Reading a Nanobody Interface, One Substitution at a Time

The surface this binder covers is a patch of helices with a short loop beside it. It mixes greasy and polar ground: a phenylalanine and a few small residues offer shallow packing, while acidic and basic side chains wait nearby for charged or hydrogen-bonding partners. The target is a chain from ventricular zone expressed PH domain containing 1, and the binder is a nanobody, a single antibody domain that meets its target mainly through its loops.

Target: MHQLFSLVLGQRDLSRAGDLFSLQDADIEDSLSEALEQIKDISSSTDYLTNDNDQAVVEICITRITTAIRETQSIEKHGKALVALWESCLEHNLKPVGKDEDTPHAKIASDIMSCILQNYNRPPVMALAVPVAVNFLQRGNKELCRNMSSYLSLAAIAKADLLVDHTETIMKSVLQVLKEKLKLRRAFQLKLKIFN
Starting binder: QVQLQESGGGLVQAGGSLRLSCAAAGRPISDYSMGWFRQAPGKEREFVGTMLRGSSNAYYADSVKGRFIISRDNAKNTVYLQMNSLKPEDTAVYYCAAAEGRLAGPGGYSYWGQGTQVTVSS

In silico complex, binder last:
């Protein structure tokens, strides 16, 4: 792994994290899978939720890694590590306590989701990501659920056979969203009649 | 598309301070990761610092850490670079840049200003 990633992730050294932006993407590309594995270890620690330093280290390293994946078009090379970290976020709380703040693991999941969405039409990555996306459709926060509906729609167009084992789960999730929208619409229409 | 314009450059003595402004038009700066870069004559453009979209954290190159501070004013749609304890080595053209989403790396910045000259005299 590149020496600077070893310093920032291995020693949790936030003071050197900005130097990651001075590196060329090509110089760090071979380090990205190992860096993602270390982020998975850091974010799985029992003290992560109250560790502001580690959360900041993870924030900058994830954004540096996902930028490098995009710029080098290397998501297939790092797809296993990327999806493994993404899936690990499901073991943690993804739903905000307050309306305005994502949980630390929801932030990780959202950054990885953005990378997967930008590179959706890569069948080897899609094969890894589709089962996890279905889980986020059921267990994610509002943003994750909405975006995973979009991702699964794109996957259905591009490689529909990947969705065969998930059809019933997807349909249940869609029907539940429609039921909730219909209840809200009826309540709003009743309010309008009362004010007439 | 966001359009960026830097201002506030000039001549300053070593040890002095200067504040650069980056005014944005077309789209809110809150949609972007905002970065500062600089280029001295005969050198490659180098990273100075960034503030990621949706984050209160800023990250700096080691050469400027502790001396430079990035801030945003969403009401004015403007990003600032406060430069303190300036050194002759800080002499460069300074560029403001914007990246879509939370991209954070040298290749991730798609929108650039024209630059503003900063000259630090001994």
């Amino acid at each position: 792994m590149h020496q600077l990633f070893s310093l920032v992730l291995g020693q949790r050294d936030l003071s050197r994290a900005g130097d990651l932006f001075s590196l060329q993407d090509a110089d760090i590309e071979d380090s990205l899978s190992e860096a993602l594995e270390q982020i998975k270890d850091i974010s799985s620690s029992t003290d992560y939720l109250t560790n502001d330093n580690d959360q900041a280290v993870v924030e900058i390293c994830i954004t540096r890694i996902t930028t490098a994946i995009r710029e080098t078009q290397s998501i297939e090379k790092h797809g296993k590590a990327l999806v493994a970290l993404w899936e690990s976020c499901l073991e943690h709380n993804l739903k905000p306590v307050g309306k305005d703040e994502d949980t630390p693991h929801a932030k990780i999941a959202s950054d990885i989701m953005s990378c997967i969405l930008q590179n959706y039409n890569r069948p080897p990555v899609m094969a890894l990501a589709v089962p996890v996306a279905v889980n986020f459709l059921q267990r994610g926060n509002k943003e994750l659920c909405r975006n995973m509906s979009s991702y699964l729609s794109l996957a259905a167009i591009a490689k529909a056979d990947l969705l065969v084992d998930h059809t019933e789960t997807i349909m249940k999730s869609v029907l539940q969203v429609l039921k909730e929208k219909l209840k809200l619409r009826r309540a709003f229409q009743l309010k309008l009649k009362i004010f007439n | 598309q966001v359009q960026l314009q830097e201002s506030g450059g000039g001549l300053v003595q070593a040890g002095g301070s200067l504040r650069l402004s980056c005014a944005a038009a077309g789209r809110p700066i809150s949609d972007y990761s905002m970065g500062w870069f600089r280029q001295a004559p005969g050198k490659e453009r180098e990273f100075v610092g960034t503030m990621l979209r949706g984050s209160s954290n800023a990250y700096y190159a080691d050469s400027v850490k502790g001396r430079f501070i990035i801030s945003r004013d969403n009401a004015k749609n403007t990003v600032y670079l406060q430069m303190n304890s300036l050194k002759p080595e800080d002499t460069a053209v300074y560029y403001c840049a914007a990246a879509e989403g939370r991209l954070a790396g040298p290749g991730g910045y798609s929108y650039w200003g024209q630059g503003t000259q900063v000259t630090v005299s001994s």

Both chains are numbered sequentially from their first residue. Structures and binding outcomes alike are computed by a prediction model; they are plausible estimates, not measurements.

In the starting model, the binder's second loop (CDR2) and third loop (CDR3) do most of the work. From CDR2, Leu52 packs on target Glu59 and Thr63, Ser55 and Asn57 hydrogen-bond to Glu59, and Tyr59 reaches Leu14, Ala56, Glu59 and Ile60. From CDR3, Arg102 forms salt bridges with target Glu59 and Asp111, Leu103 packs on Thr67 and Arg70, and Ala104 packs on Phe21 and Thr63. Framework residues such as Phe47 add contacts at the edge. This design is the first baseline.

1. Problem: How does the substitution alanine 104 to methionine, in the binder's CDR3, affect how well the binder recognises the target?
Solution: Recognition is predicted to suffer badly, and the baseline stays. Ala104 packs on target Phe21 and Thr63, and its backbone hydrogen-bonds to Thr67. With methionine, the model finds no dependable placement for the residue. A likely reason is size: the longer side chain may not fit where alanine does.

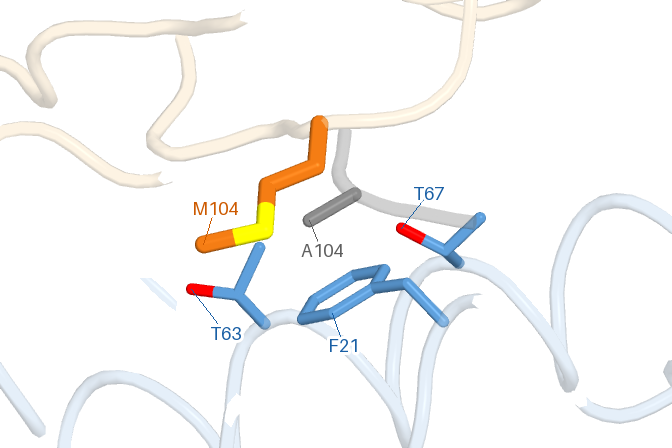
Close-up of alanine 104 to methionine, with the old side chain gray, the new one orange and target residues Phe21, Thr63 and Thr67 blue. Throughout, dashed lines are the polar contacts of just the one model drawn; the text goes by what most predictions agree on, which may be fewer bonds.

2. Problem: You are deciding whether to order the arginine 102 to lysine variant. Does it bind the target better or worse than the baseline?
Solution: Worse; binding is expected to drop sharply, so the baseline is kept. Arg102, in CDR3, forms salt bridges with target Glu59 and Asp111 and packs on Thr63 and Asp111. Lysine keeps the positive charge, yet its contacts can no longer be modelled with confidence. Perhaps charge alone is not enough, and arginine's broader charged group is better suited to serving two acids.

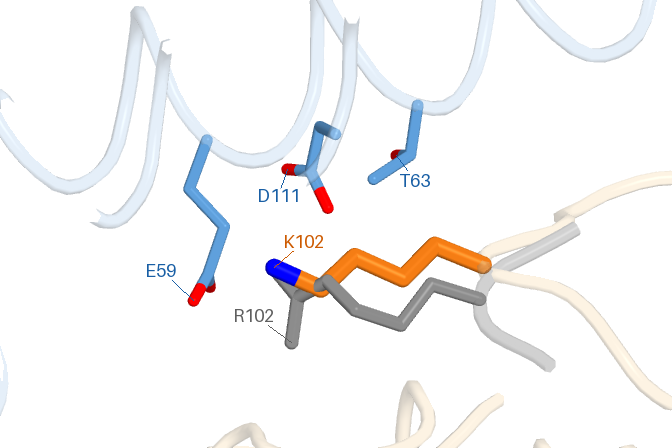
Close-up of arginine 102 to lysine, laid onto the earlier design's pose, with target residues Glu59, Thr63 and Asp111.

3. Problem: Does binding to the target get worse or better with glycine 105 to arginine, also in CDR3?
Solution: Worse, most likely, and by a large margin; the baseline is unchanged. Gly105 makes only slight contact with target Phe21, Arg64 and Thr67. The model gives arginine no trustworthy position here. The inference is that a long, positively charged side chain is unwelcome in a spot that holds none, with target Arg64 close by.

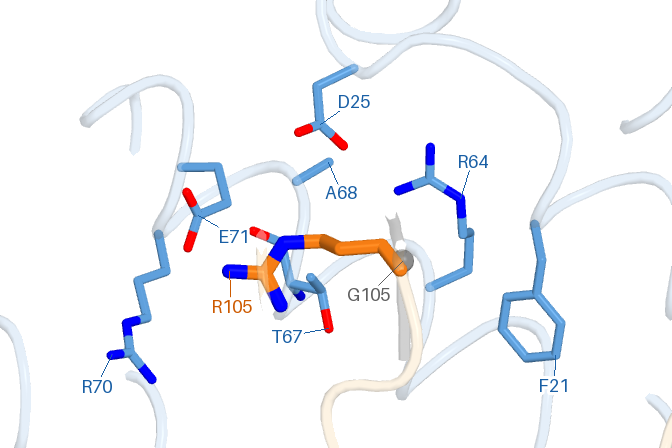
Close-up of glycine 105 to arginine, laid onto the earlier design's pose, with target residues Phe21, Asp25, Arg64, Thr67, Ala68, Arg70 and Glu71.

4. Problem: Is alanine 104 to isoleucine likely to be harmful to binding?
Solution: Yes, likely very harmful, and the baseline stands. Alanine's packing on target Phe21 and Thr63 and its backbone hydrogen bond to Thr67 give way to an uncertain arrangement. Isoleucine is greasy, like methionine, but also larger than alanine, so bulk again seems the simplest explanation.

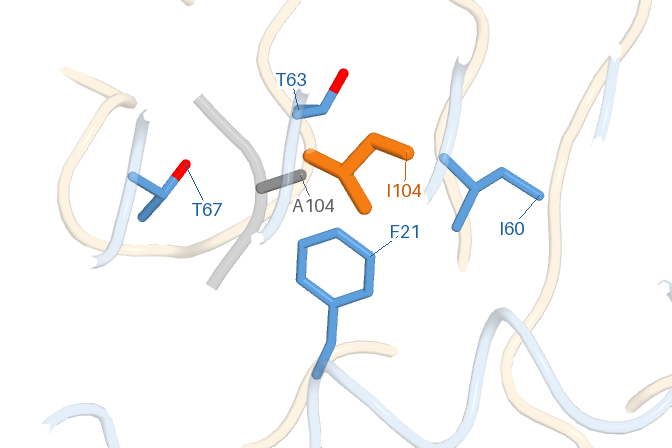
Close-up of alanine 104 to isoleucine, with target residues Phe21, Ile60, Thr63 and Thr67.

5. Problem: Is the tyrosine 59 to tryptophan variant, changed in CDR2, a stronger or weaker binder than the baseline?
Solution: Stronger, by prediction, and the substitution is carried forward. Tyr59 packs on target Leu14 and Ile60, while its side chain hydrogen-bonds to Glu59 and to the backbone of Ala56. Trp59 gives up those hydrogen bonds but packs on Leu14, Ala17, Phe21, Ala56 and Ile60. The larger aromatic surface probably suits this mostly greasy pocket, outweighing the lost polar contacts.

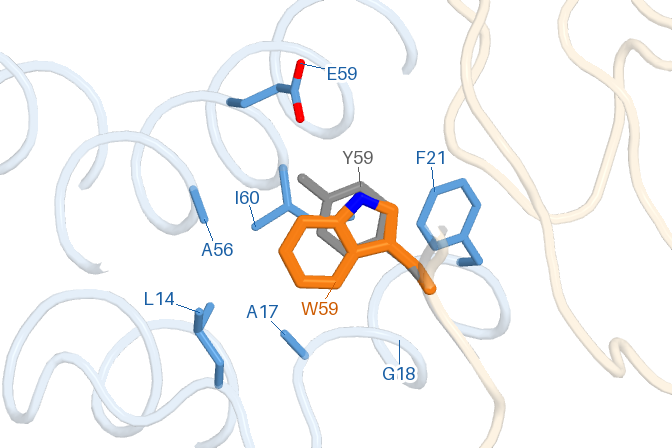
Close-up of tyrosine 59 to tryptophan, with target residues Leu14, Ala17, Gly18, Phe21, Ala56, Glu59 and Ile60.

6. Problem: On the new baseline with Trp59, what does leucine 103 to aspartate in CDR3 do to recognition of the target?
Solution: Recognition is predicted to suffer, and the substitution is dropped. Leu103 packs on target Thr67; Asp103 instead forms a salt bridge with Arg70. Nearby, Ala104 loses its packing on Thr63 and its backbone hydrogen bond to Arg64. The new charge pair apparently does not repay the loss of a greasy side chain.

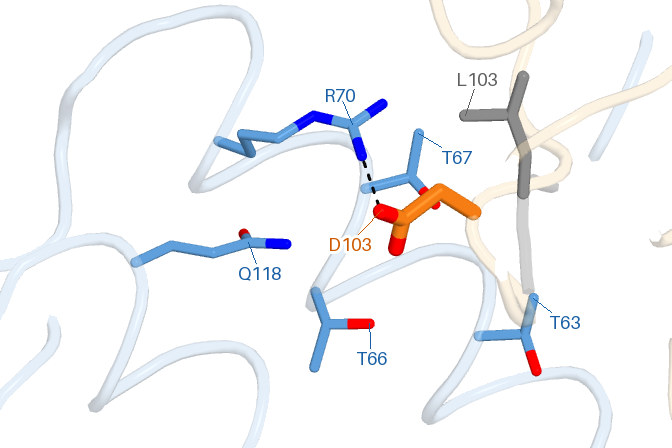
Close-up of leucine 103 to aspartate, with target residues Thr63, Thr66, Thr67, Arg70 and Gln118.

7. Problem: Glycine 105 to arginine returns, now alongside Trp59. Does this variant bind better or worse than the baseline?
Solution: Worse; a large drop in binding is expected once more, and the baseline holds. Glycine still only grazes target Phe21, Arg64 and Thr67, and arginine still has no settled position. The improved CDR2 contact does not rescue it, consistent with a problem local to position 105.

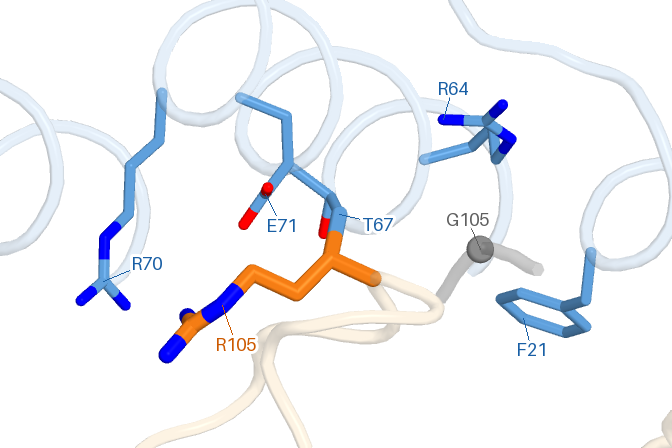
Close-up of glycine 105 to arginine in the Trp59 background, with target residues Phe21, Arg64, Thr67, Arg70 and Glu71.

8. Problem: Does serine 55 to leucine, in CDR2, make binding to the target worse or better?
Solution: Much worse, most likely, so serine stays. Ser55 hydrogen-bonds to target Glu59. Leucine's side chain cannot form such a bond, and the model does not place it convincingly. Swapping a small polar group for a bulky greasy one beside an acid is a plausible cause.

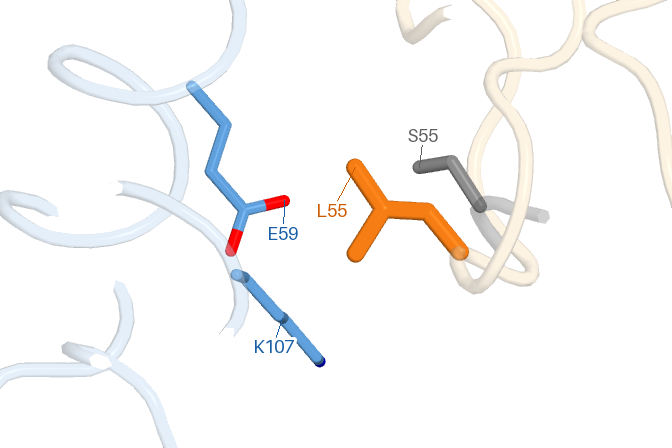
Close-up of serine 55 to leucine, with target residues Glu59 and Lys107.

9. Problem: Is tyrosine 109 to tryptophan, late in CDR3, likely to be harmful to binding?
Solution: No, it is likely beneficial, and Trp109 joins Trp59 in the baseline. Neither the tyrosine nor the tryptophan holds a lasting contact with the target, so the modelled interface does not explain the gain.

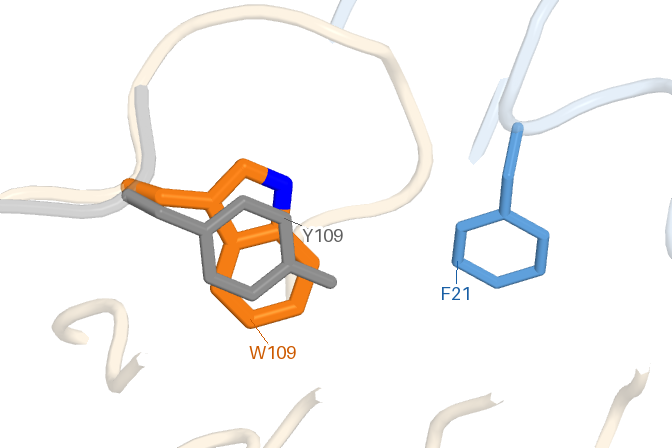
Close-up of tyrosine 109 to tryptophan, with target residue Phe21.

10. Problem: Is the leucine 52 to phenylalanine variant, changed in CDR2, stronger or weaker than the baseline?
Solution: Far weaker, by prediction; leucine is retained. Both side chains pack on the same target residues, Phe21, Glu59 and Thr63, so the contacts alone do not account for the fall. Binder Asp62 does come close to target Asp19, a like-charge pairing. The bulkier aromatic ring may simply fit less well.

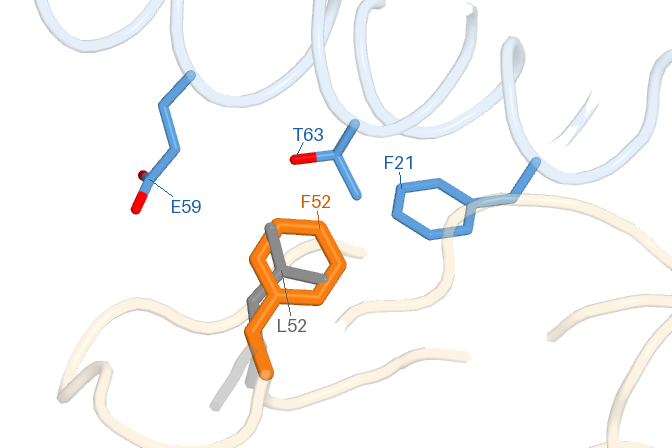
Close-up of leucine 52 to phenylalanine, with target residues Phe21, Glu59 and Thr63.

11. Problem: What is the effect of alanine 104 to leucine on how well the binder recognises the target?
Solution: Recognition is predicted to suffer severely, and the baseline stays. Leu104 keeps the packing on target Phe21 and Thr63 and the backbone hydrogen bond to Thr67, but loses contact with Arg64. Around it, Leu52 leaves Phe21 and Leu103 leaves Thr67. The extra bulk probably disturbs its neighbours.

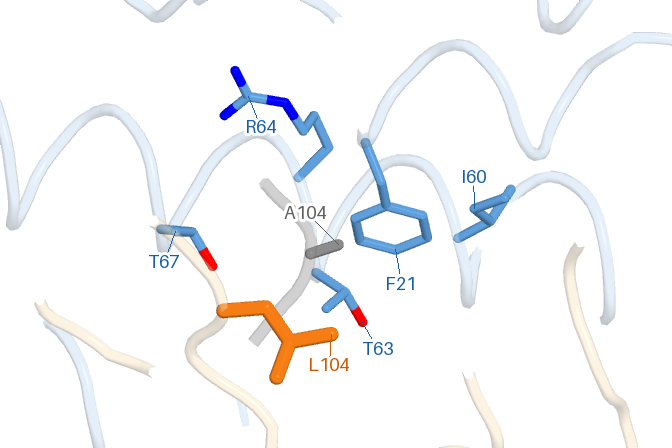
Close-up of alanine 104 to leucine, with target residues Phe21, Ile60, Thr63, Arg64 and Thr67.

12. Problem: Would you order leucine 52 to lysine? Does it bind better or worse than the baseline?
Solution: Worse; binding is expected to fall steeply, and leucine is kept. Leu52 packs on target Phe21, Glu59 and Thr63. Lys52 forms a salt bridge with Asp111 instead, in a model where the binder sits differently on the target. A charged side chain is likely a poor replacement for a greasy one here, even with an acid to pair with.

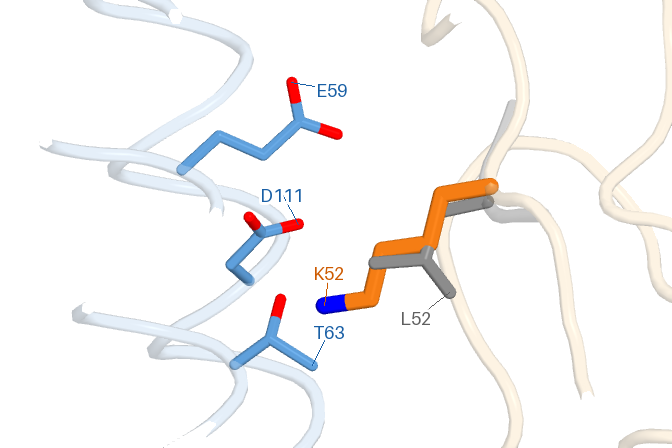
Close-up of leucine 52 to lysine, with the old binder laid onto the new pose and target residues Glu59, Thr63 and Asp111.

13. Problem: Does glycine 108 to alanine, in CDR3, make binding worse or better?
Solution: Better, most likely, and Ala108 enters the baseline. Glycine grazes target Glu71; alanine lightly touches Thr67 and Glu71. Leu103 gains packing on Arg70, yet Leu52 loses Phe21, Asn57 loses its hydrogen bond to Glu59, and Ala104 loses Thr63. These mixed changes leave the improvement unexplained.

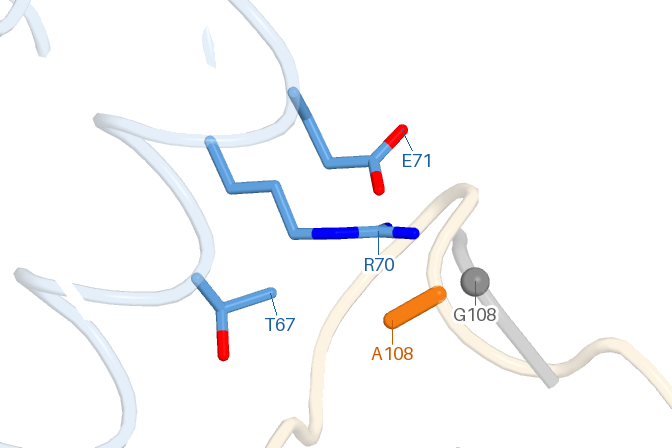
Close-up of glycine 108 to alanine, with target residues Thr67, Arg70 and Glu71.

14. Problem: Is leucine 103 to methionine likely to be harmful to binding?
Solution: No, it is likely neutral, and the baseline keeps its leucine. Both side chains pack on target Thr67 and Arg70. Methionine is similarly greasy and close in size, which probably explains the even result.

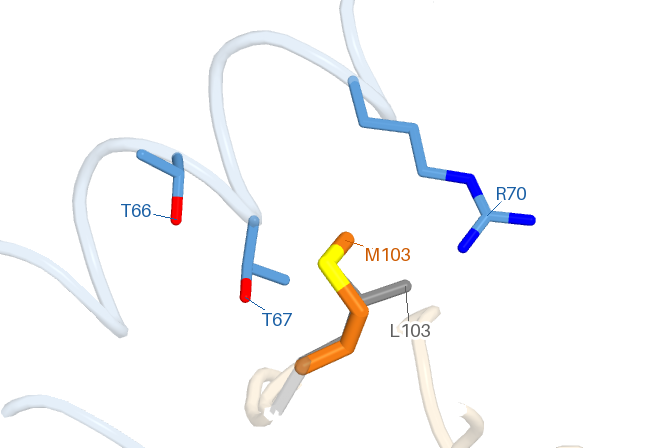
Close-up of leucine 103 to methionine, with target residues Thr66, Thr67 and Arg70.

15. Problem: Is the arginine 102 to leucine variant a stronger or weaker binder than the baseline?
Solution: Much weaker, by prediction, so arginine remains. Arg102 has salt bridges with target Glu59 and Asp111. Leu102 has none, and in a shifted pose it merely brushes Ser150. Losing the positive charge opposite two acids is the likely cause.

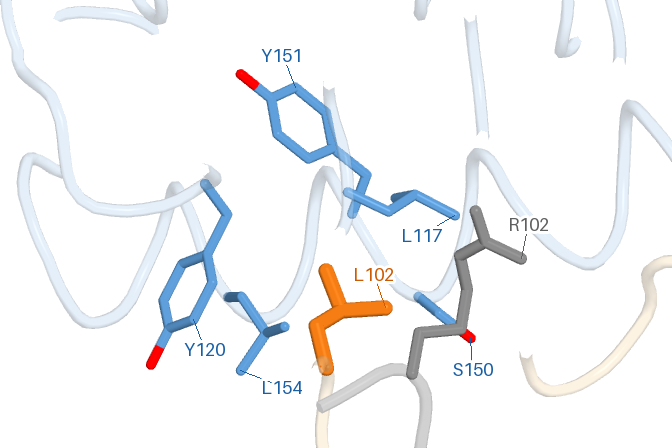
Close-up of arginine 102 to leucine, with the old binder laid onto the new pose and target residues Leu117, Tyr120, Ser150, Tyr151 and Leu154.

16. Problem: How does serine 55 to asparagine change recognition of the target?
Solution: Recognition is predicted to suffer, though less severely than with leucine at this position, and serine stays. Asn55 keeps the hydrogen bond to target Glu59. Pro106 gains packing on Leu23, but Leu52 loses its packing on Glu59. Asparagine's larger side chain may be what costs it.

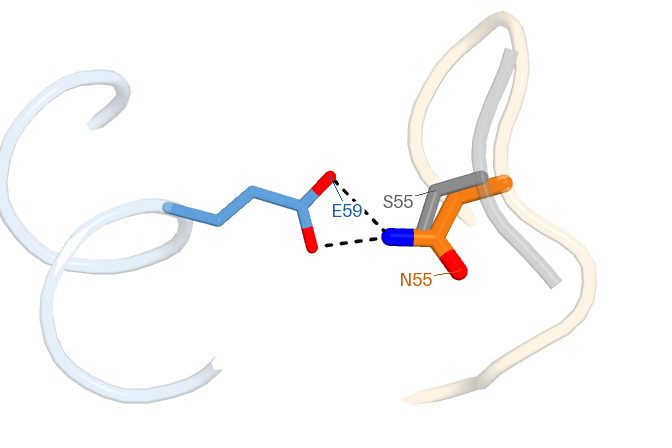
Close-up of serine 55 to asparagine, with target residue Glu59.

17. Problem: Glycine 105 to threonine offers a smaller side chain than arginine. Does it bind better or worse than the baseline?
Solution: Worse; a large loss of binding is expected, and glycine is kept. Thr105 packs on target Arg64 and Thr67, which glycine only grazes, and Asn57 regains a hydrogen bond to Glu59. More contacts do not mean a better prediction here; even a modest side chain may be too much.

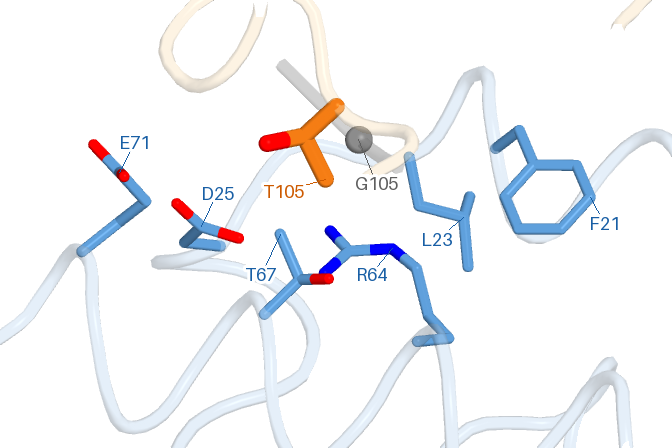
Close-up of glycine 105 to threonine, with target residues Phe21, Leu23, Asp25, Arg64, Thr67 and Glu71.

18. Problem: Does glycine 105 to asparagine make binding worse or better?
Solution: Far worse, most likely, and the baseline stands. Asn105 holds no lasting contact with the target, while Arg102 loses its packing on Asp111 and Leu103 its packing on Thr67. As with arginine and threonine, adding a side chain at this position seems to be the trouble.

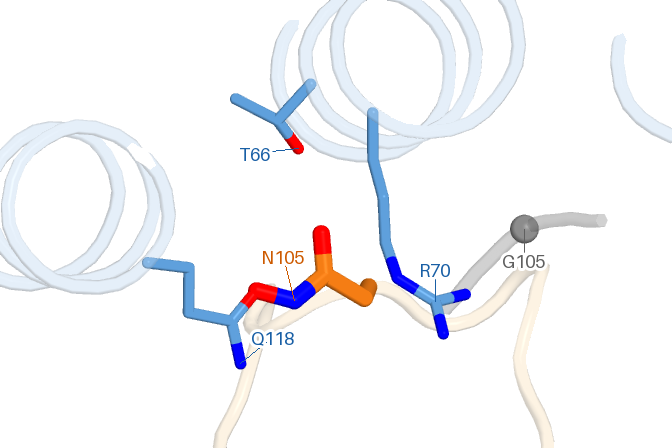
Close-up of glycine 105 to asparagine, with the old binder laid onto the new pose and target residues Thr66, Arg70 and Gln118.

The best design overall therefore carries tyrosine 59 to tryptophan, glycine 108 to alanine and tyrosine 109 to tryptophan. It is predicted to bind far better than the starting binder.

Final binder: QVQLQESGGGLVQAGGSLRLSCAAAGRPISDYSMGWFRQAPGKEREFVGTMLRGSSNAWYADSVKGRFIISRDNAKNTVYLQMNSLKPEDTAVYYCAAAEGRLAGPGAWSYWGQGTQVTVSS

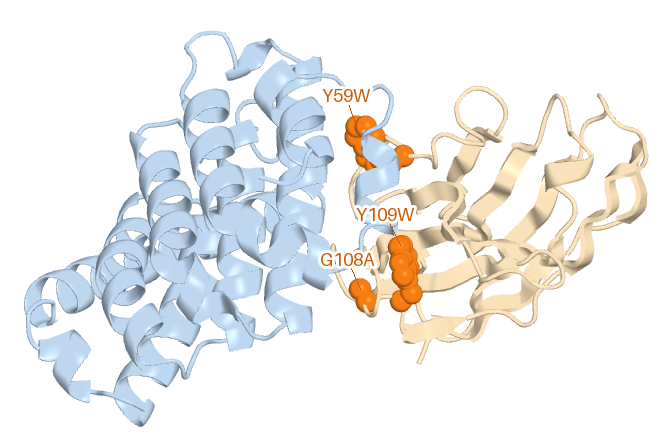
The whole final complex, with the target pale blue, the binder pale orange and the side chains that differ from the start shown as orange spheres.

What does this target want from a binder? The predictions favor a large aromatic residue at binder position 59, where tryptophan packs among target Leu14, Ala17, Phe21, Ala56 and Ile60. They favor arginine at 102, facing Glu59 and Asp111; neither lysine's charge nor leucine's grease replaces it. Position 103 wants a greasy side chain, leucine or methionine, rather than aspartate. Position 52 favors leucine over both phenylalanine and lysine.

Small residues matter just as much. Position 104 favors alanine over methionine, isoleucine and leucine, and position 105 favors glycine over arginine, threonine and asparagine. Position 55 favors serine: keeping the hydrogen bond to Glu59 is not enough if the side chain grows. Alanine at 108 and tryptophan at 109 are also favored, though the contacts do not show why. The main things to avoid are bulk at 104 and 105, and trading a well-placed greasy contact for a new salt bridge.